Mutating a minibinder against a THUMP domain

The target is the THUMP domain of a probable tRNA sulfurtransferase from Staphylococcus saprophyticus subsp. saprophyticus.

Target sequence: EEMCNRLKKVFGIYSISPVLKIEKTVEAVNELAVRFAKEYADGDTFKIDVKRSDKNFPYDTYALQRTVGGAVLDATNHLSVDVHNPDHNIKVEVRLDAIYMYDQV

Starting binder sequence: DEMEKVKKVAIKAAEFARDLYGDIIPFSYEVKVEGKKIIITLFVDDEEDFKHLAEFIENVVDDYVDLENFVLEFRKEPLSNQ

Predicted structure:
């Protein structure tokens, strides 16, 4: 963590978080997104980015972004959405085998 | 007929963008068909807002149609031109 912060200050490098593989349900996505967001500082901003390579998943890009964004806002009430230069970019990738999620700055 | 279906999907995608982002990104839009090209004009002042809206709309269109068969073109205009 400290080493990653030093590199970002010197080179502007985006931080890398672990990619977490989760069950293909909206409930699992919402739970993990809220877990990420609970570690954010008051007043931080976030956005949700969704990419779907599994077109048969019953929630499309709009539905996932709306639902997950709503879950985070409902659970934290100290955060806001910013698509310009968010403090946190929560990534959700829906693949054939699983959903993969990570937090990117 | 096929281009009209894609146009309807593009309009739906733009309406989804308005629902999600309309409170934080002031914008409006027009969708036109020109041959095999769908032209989406976004009336929005900020370049990063334009890029975000365009990426979101493209991803939504891709949920419903195969993008390989037509050209999806985004144009930025100032809000004052709407």
């Amino acid at each position: 963590e400290e080493m990653c912060n030093r590199l970002k200050k010197v080179f502007g490098i985006y931080s890398i978080s672990p990619v977490l593989k989760i069950e293909k349900t909206v409930e699992a996505v919402n739970e993990l997104a809220v877990r990420f967001a609970k570690e954010y500082a008051d007043g931080d901003t976030f956005k949700i980015d969704v990419k779907r390579s599994d077109k048969n998943f019953p929630y499309d890009t709009y539905a996932l972004q709306r639902t997950v964004g709503g879950a985070v806002l409902d659970a934290t009430n100290h955060l806001s959405v910013d698509v310009h230069n968010p403090d946190h970019n929560i990534k959700v990738e829906v693949r054939l085998d699983a959903i993969y999620m990570y937090d990117q700055v | 007929d096929e281009m009209e279906k894609v146009k309807k999907v593009a309009i739906k995608a733009a309406e989804f963008a308005r629902d999600l982002y309309g409170d934080i990104i002031p914008f409006s839009y027009e969708v036109k068909v020109e041959g095999k090209k769908i032209i989406i004009t976004l009336f929005v002042d900020d370049e990063e807002d334009f890029k975000h809206l365009a990426e979101f709309i493209e991803n939504v269109v891709d949920d419903y149609v195969d993008l390989e068969n037509f050209v999806l073109e985004f144009r930025k205009e100032p809000l004052s031109n709407q």

All structures and binding outcomes here are predictions, with no experimental measurements behind them.

With p.Leu20Ile/p.Glu48Leu introduced, the binder's predicted affinity falls, and the starting design remains the incumbent, the best so far. Binder Leu20, in helix 1, originally rests against target Tyr62 and Arg66, and binder Glu48, in helix 2, against target His84. The variant cannot be placed reliably on the target, so its contacts are unknown.

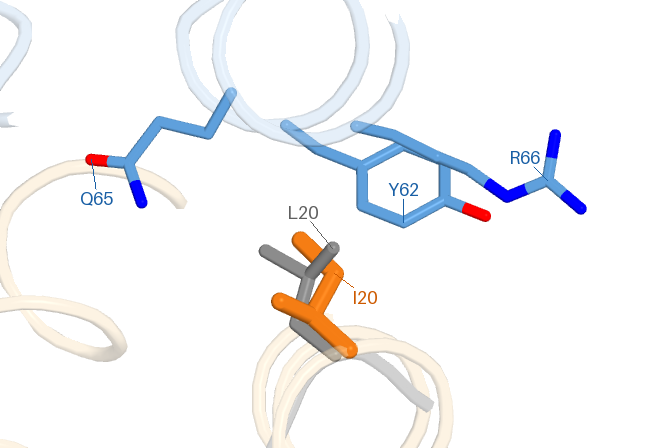
Mutation p.Leu20Ile, with the old side chain gray, the new one orange, and target Tyr62, Gln65 and Arg66 blue. Each close-up shows one of several predicted models, with close polar atoms joined by dashes; only those that persist from model to model count as bonds in the text.

As a result of p.Leu20Val/p.Asp62Ser, computed affinity decreases. Valine shortens binder residue 20, while serine removes the helix 2 charge that pairs with target Lys55. No dependable binding mode emerges, and either loss could be responsible.

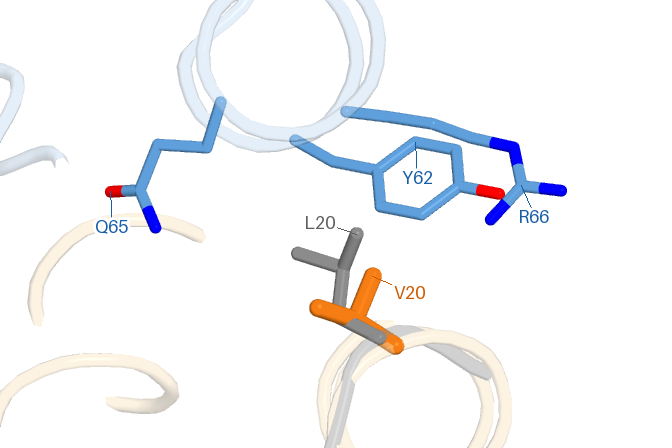
Mutation p.Leu20Val, overlaid on the earlier pose, with target Tyr62, Gln65 and Arg66.

The modelled grip of the p.Ile24Gln/p.His52Ile variant tightens greatly. In helix 1, binder Ile24 only grazes target Val81 and Val83, whereas Gln24 hydrogen-bonds to their backbone and lies against Val83. In helix 2, Ile52 makes less contact with that valine than His52 did. Binder Ile25 gains contact with target His84 as binder Asp46 loses it. An amide satisfying exposed backbone groups plausibly explains the gain, although neither mutation is tested alone. Both carry forward in the new incumbent.

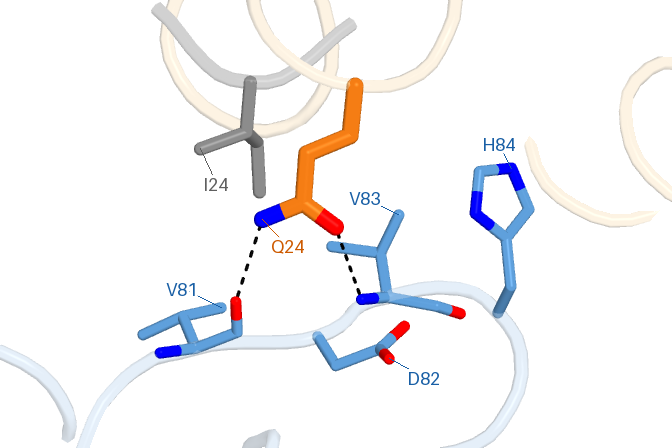
Mutation p.Ile24Gln with target Val81, Asp82, Val83 and His84.

With p.Val60Lys/p.Tyr64Arg in place, predicted binding is far weaker than for the incumbent. In helix 2, binder Val60 ordinarily touches target Thr61, and binder Tyr64 leans on and hydrogen-bonds to target Asp60. Long, flexible cations may replace this packing poorly despite the nearby acid, but there is no trustworthy complex to inspect.

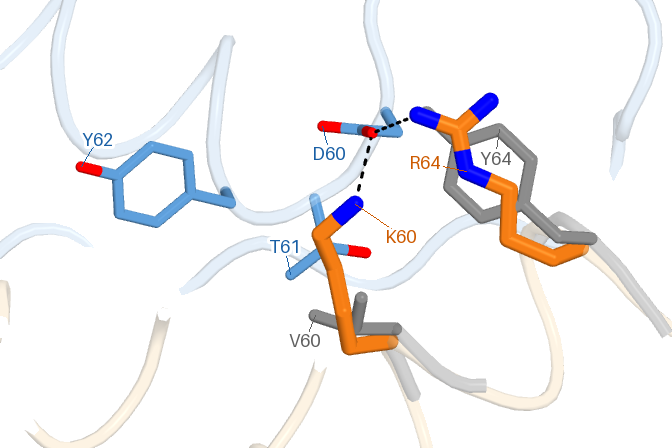
Mutations p.Val60Lys/p.Tyr64Arg with target Asp60, Thr61 and Tyr62.

The binder with p.Leu20Arg/p.Ile25Tyr is a much weaker predicted hit than the incumbent. Its placement is uncertain, but arginine would bring positive charge to where leucine meets target Arg66, suggesting repulsion. Tyrosine may also be too bulky for the binder loop position where Ile25 fits against target Val83 and His84.

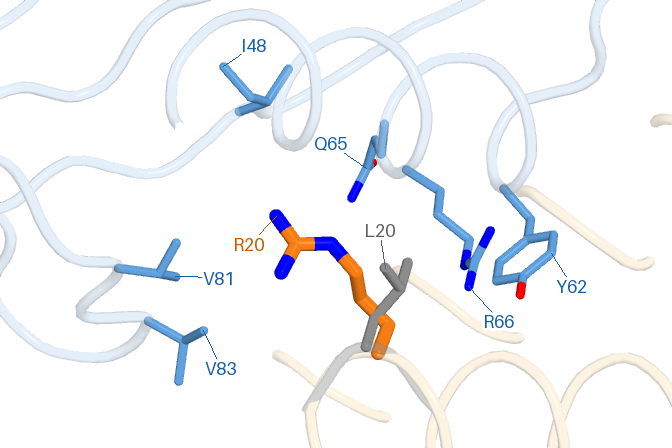
Mutation p.Leu20Arg, overlaid on the earlier pose, with target residues including Tyr62, Gln65 and Arg66.

With p.Val60Tyr/p.Asp62Trp introduced, computed affinity falls sharply. Binder residue 60 leaves target Thr61 to lie against target Asp60 and Tyr62. Binder Trp62 keeps a backbone hydrogen bond to target Lys55 but cannot form aspartate's salt bridge. The added aromatic surface apparently fails to repay the loss of a compact contact and a charge pair.

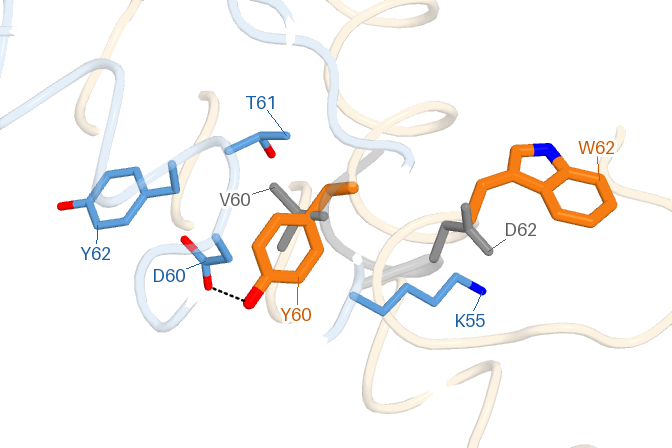
Mutations p.Val60Tyr/p.Asp62Trp with target Lys55, Asp60, Thr61 and Tyr62.

After p.Phe16Tyr/p.Phe56Trp, expected affinity holds, and the incumbent stays. Binder residue 16, in helix 1, still meets target Tyr62. In helix 2, Trp56 retains phenylalanine's packing with target Tyr62 and Gln65 but not Thr61. It also hydrogen-bonds to Gln65, while binder Tyr21 stops doing so. These exchanges may roughly cancel.

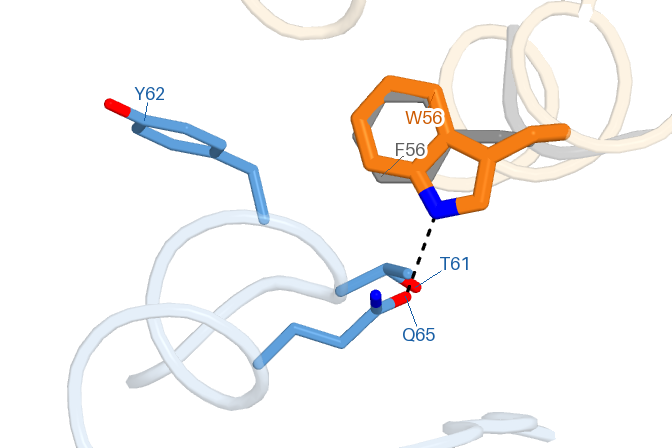
Mutation p.Phe56Trp with target Thr61, Tyr62 and Gln65.

The predicted grip of the p.Phe16Asn/p.Asp63Ala variant loosens. Binder Asn16 still contacts target Tyr62, so the clearer change is in helix 2. There binder Asp63, although close to the like charge of target Asp60, forms a salt bridge with target Arg52 and hydrogen-bonds to the backbone and side chain of target Thr61. Alanine supplies none of these polar interactions, which probably contributes to the decline.

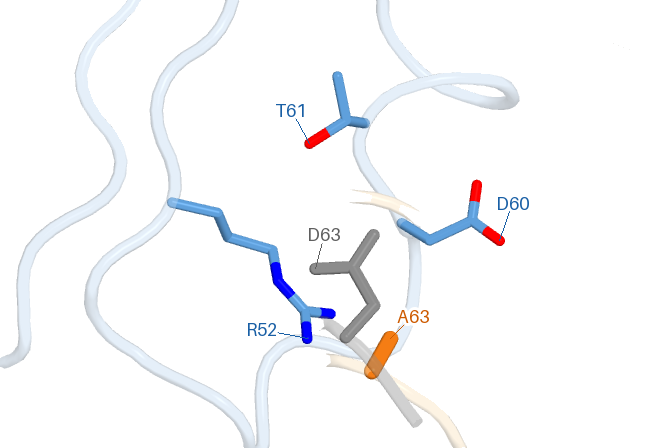
Mutation p.Asp63Ala with target Arg52, Asp60 and Thr61.

With p.Asp49His/p.Asp63Val in place, modelled binding is far weaker than for the incumbent. Binder Asp49, in helix 2, normally hydrogen-bonds to target His84, and histidine may not reproduce that geometry. Valine cannot maintain the polar links to target Arg52 and Thr61. The variant has no reliable orientation from which to read new contacts.

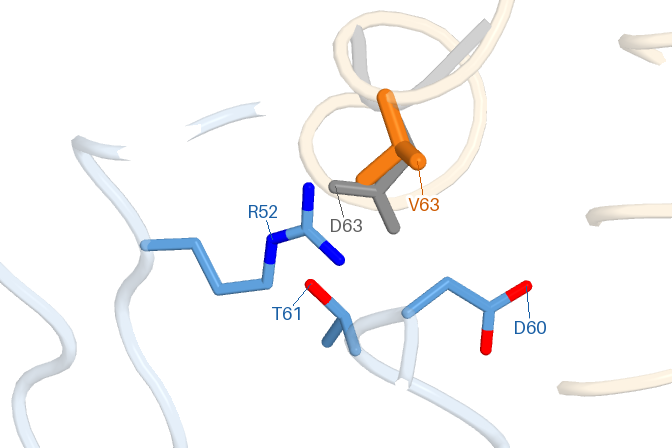
Mutation p.Asp63Val, overlaid on the earlier pose, with target Arg52, Asp60 and Thr61.

The binder with p.Phe16Leu/p.Asp49Asn is a weaker computed hit than the incumbent. Leu16 preserves contact with target Tyr62, but Asn49 loses the hydrogen bond to target His84 and scarcely reaches it. Binder Leu20 and Ile25 also part from target Arg66 and His84, respectively. The histidine may prefer a carboxylate to a neutral amide, though the two mutations cannot be separated.

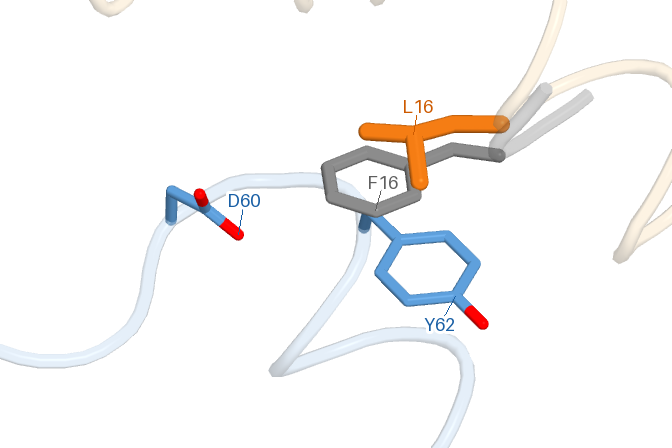
Mutation p.Phe16Leu with target Asp60 and Tyr62.

With p.Phe56Thr/p.Tyr64Arg introduced, predicted affinity drops steeply. Threonine is probably too small to span target Thr61, Tyr62 and Gln65 as binder Phe56 does, and arginine removes the ring beside target Asp60. This reasoning rests on the old contacts, since the new complex is uncertain.

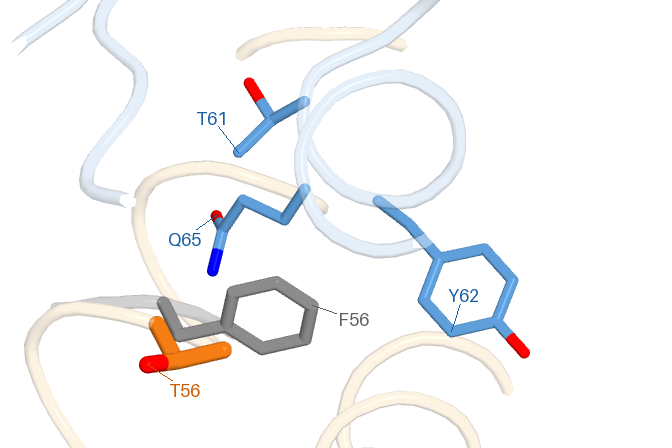
Mutation p.Phe56Thr with target Thr61, Tyr62 and Gln65.

As a result of p.Phe56Leu/p.Asp63Ile, expected affinity decreases greatly. Leucine keeps binder position 56 hydrophobic but lacks a broad aromatic face, while isoleucine offers target Arg52 and Thr61 no polar partner. Both changes could matter, and no convincing arrangement emerges to distinguish them.

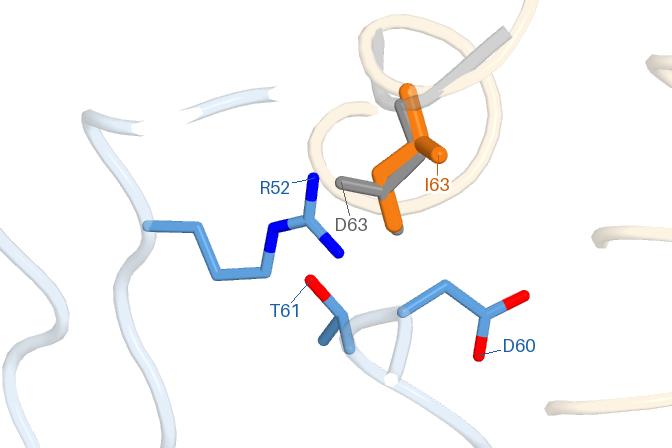
Mutation p.Asp63Ile, overlaid on the earlier pose, with target Arg52, Asp60 and Thr61.

The computed grip of the p.Gln24Ile/p.Glu55Thr variant loosens severely. Restoring isoleucine removes the amide that bonds to the backbone of target Val81 and Val83, and threonine removes a helix 2 charge that pairs with target Lys51. The variant finds no dependable placement. Because the starting design does dock with Ile24, the reversion alone may not explain this.

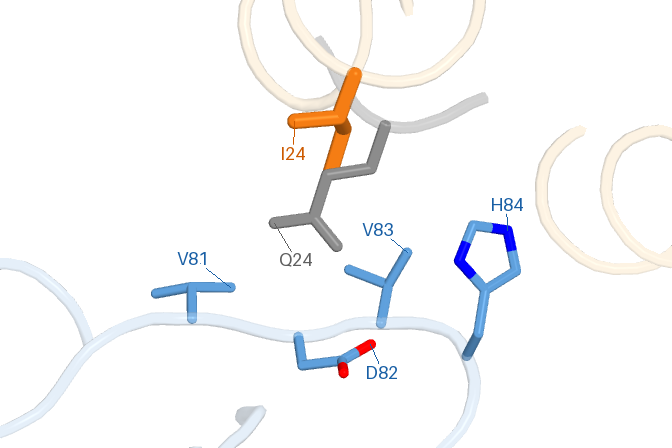
Mutation p.Gln24Ile with target Val81, Asp82, Val83 and His84.

With p.Tyr21Asn/p.Tyr64Arg in place, predicted binding is much weaker than for the incumbent. Binder Tyr21, in helix 1, hydrogen-bonds to target Gln65 and rests on target Val83; the shorter asparagine only brushes the valine. Binder Arg64 trades tyrosine's hydrogen bond and packing with target Asp60 for a salt bridge. The new charge pair seems insufficient to replace what the tyrosines provide.

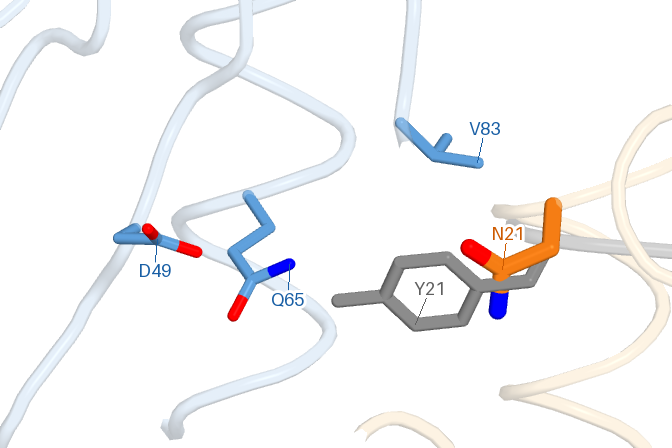
Mutation p.Tyr21Asn with target Asp49, Gln65 and Val83.

The binder with p.Phe16Ala/p.Val71Pro is a stronger predicted hit than the incumbent and replaces it, carrying both mutations forward. Ala16 still touches target Tyr62, so a ring appears dispensable at this binder position, and binder Asn59 gains contact with target Thr61. Binder loop residue 71 has no persistent target contact before or after. Proline might stiffen the loop, but the contacts do not clearly explain the improvement.

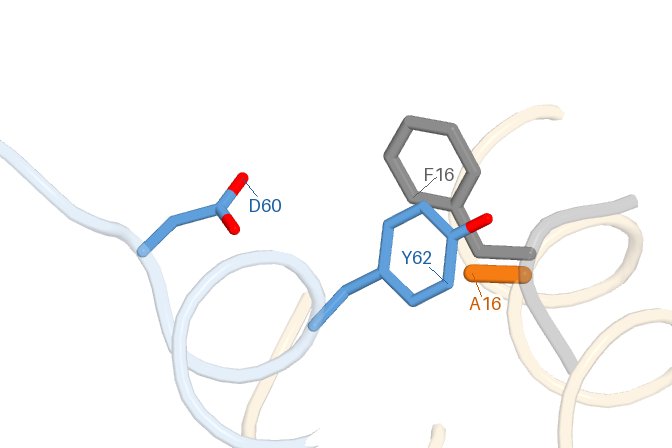
Mutation p.Phe16Ala with target Asp60 and Tyr62.

With p.Tyr29Phe/p.Glu48Gly introduced, modelled affinity holds steady, and neither mutation is kept. Binder positions 29, in strand 1, and 48, in helix 2, lack lasting target contacts in both incumbent and variant, which may explain the tolerance. Binder Asn59 leaves target Thr61 at no evident cost.

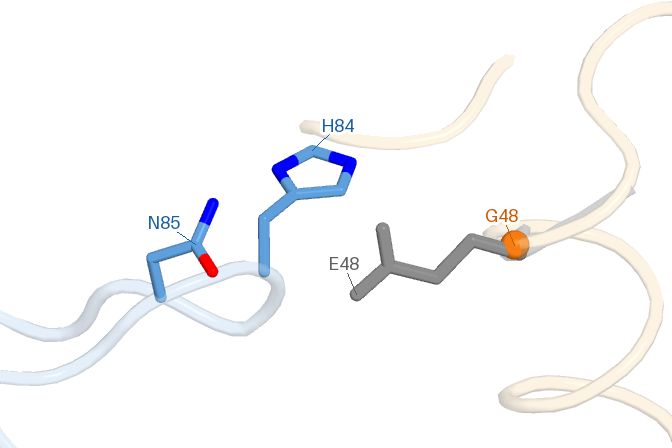
Mutation p.Glu48Gly with target His84 and Asn85.

As a result of p.Tyr21Arg/p.Asp62Ser, computed affinity decreases sharply. Binder Arg21 stays against target Val83 but exchanges the hydrogen bond to target Gln65 for a salt bridge with target Asp49. Binder Ser62 hardly reaches target Lys55, which pairs with binder Asp63 instead. Meanwhile binder Phe56 loses its packing against target Thr61, Tyr62 and Gln65, suggesting a rearrangement that costs more than the new salt bridges return.

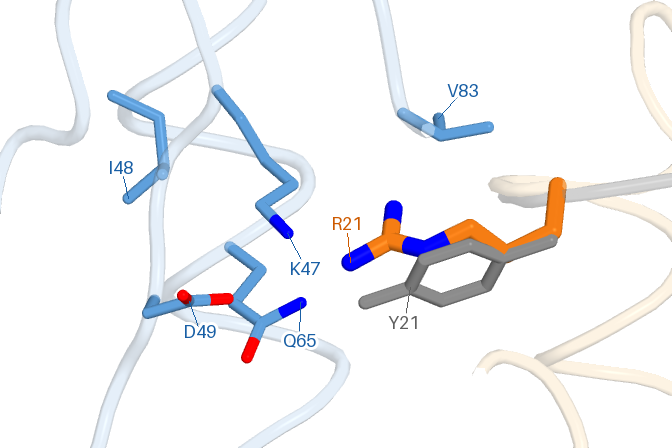
Mutation p.Tyr21Arg with target residues including Asp49, Gln65 and Val83.

The predicted grip of the p.Tyr21Trp/p.Asp49Ala variant loosens greatly. Binder Trp21 lies against target Lys47 and Val83 but lacks tyrosine's hydrogen bond to target Gln65. Binder Ala49 gives up the hydrogen bond to target His84. Although the backbone of binder Gln24 now bonds to that histidine, this apparently does not compensate.

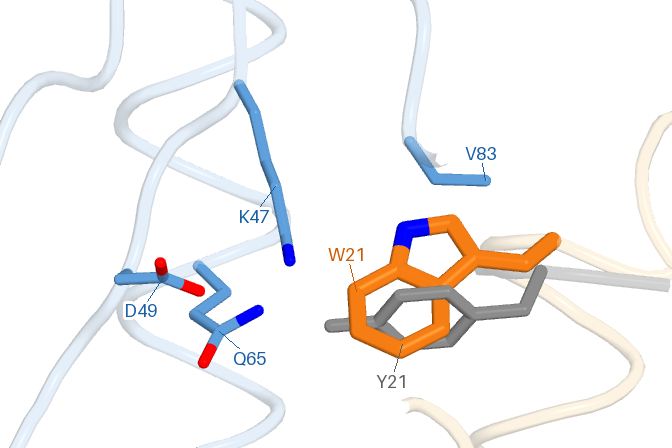
Mutation p.Tyr21Trp with target Lys47, Asp49, Gln65 and Val83.

The best design overall carries p.Phe16Ala/p.Ile24Gln/p.His52Ile/p.Val71Pro. It has a confidently modelled interface and is predicted to bind far better than the starting design.

Its sequence is: DEMEKVKKVAIKAAEAARDLYGDQIPFSYEVKVEGKKIIITLFVDDEEDFKILAEFIENVVDDYVDLENFPLEFRKEPLSNQ

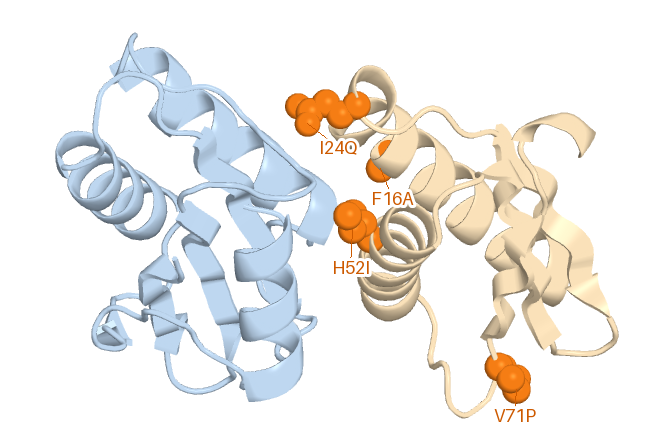
The whole final complex, with the target pale blue, the binder pale orange, and side chains that differ from the start as orange spheres.

The predictions favor a binder that combines close packing with specific polar partners, although paired mutations leave each individual preference an inference. In and just after binder helix 1, they favor glutamine at 24 for the backbone of target Val81 and Val83, tyrosine at 21 for target Gln65 and Val83, leucine at 20 for target Tyr62 and Arg66, and isoleucine at 25 for target Val83 and His84. Binder Asp19 also engages target Tyr62 and Arg66 but is never varied. Alanine suffices at binder position 16, at least alongside Pro71.

In binder helix 2, they favor aspartates at 49, 62 and 63, facing target His84, Lys55 and the Arg52–Thr61 pair, respectively. They also favor an aromatic ring at 56 against target Tyr62 and Gln65, a compact valine at 60 against target Thr61, and tyrosine at 64 against target Asp60. The changes to avoid are removing those aspartates, shrinking the ring at 56, enlarging residue 60, and replacing Leu20 or the interface tyrosines, even where an arginine offers a new salt bridge.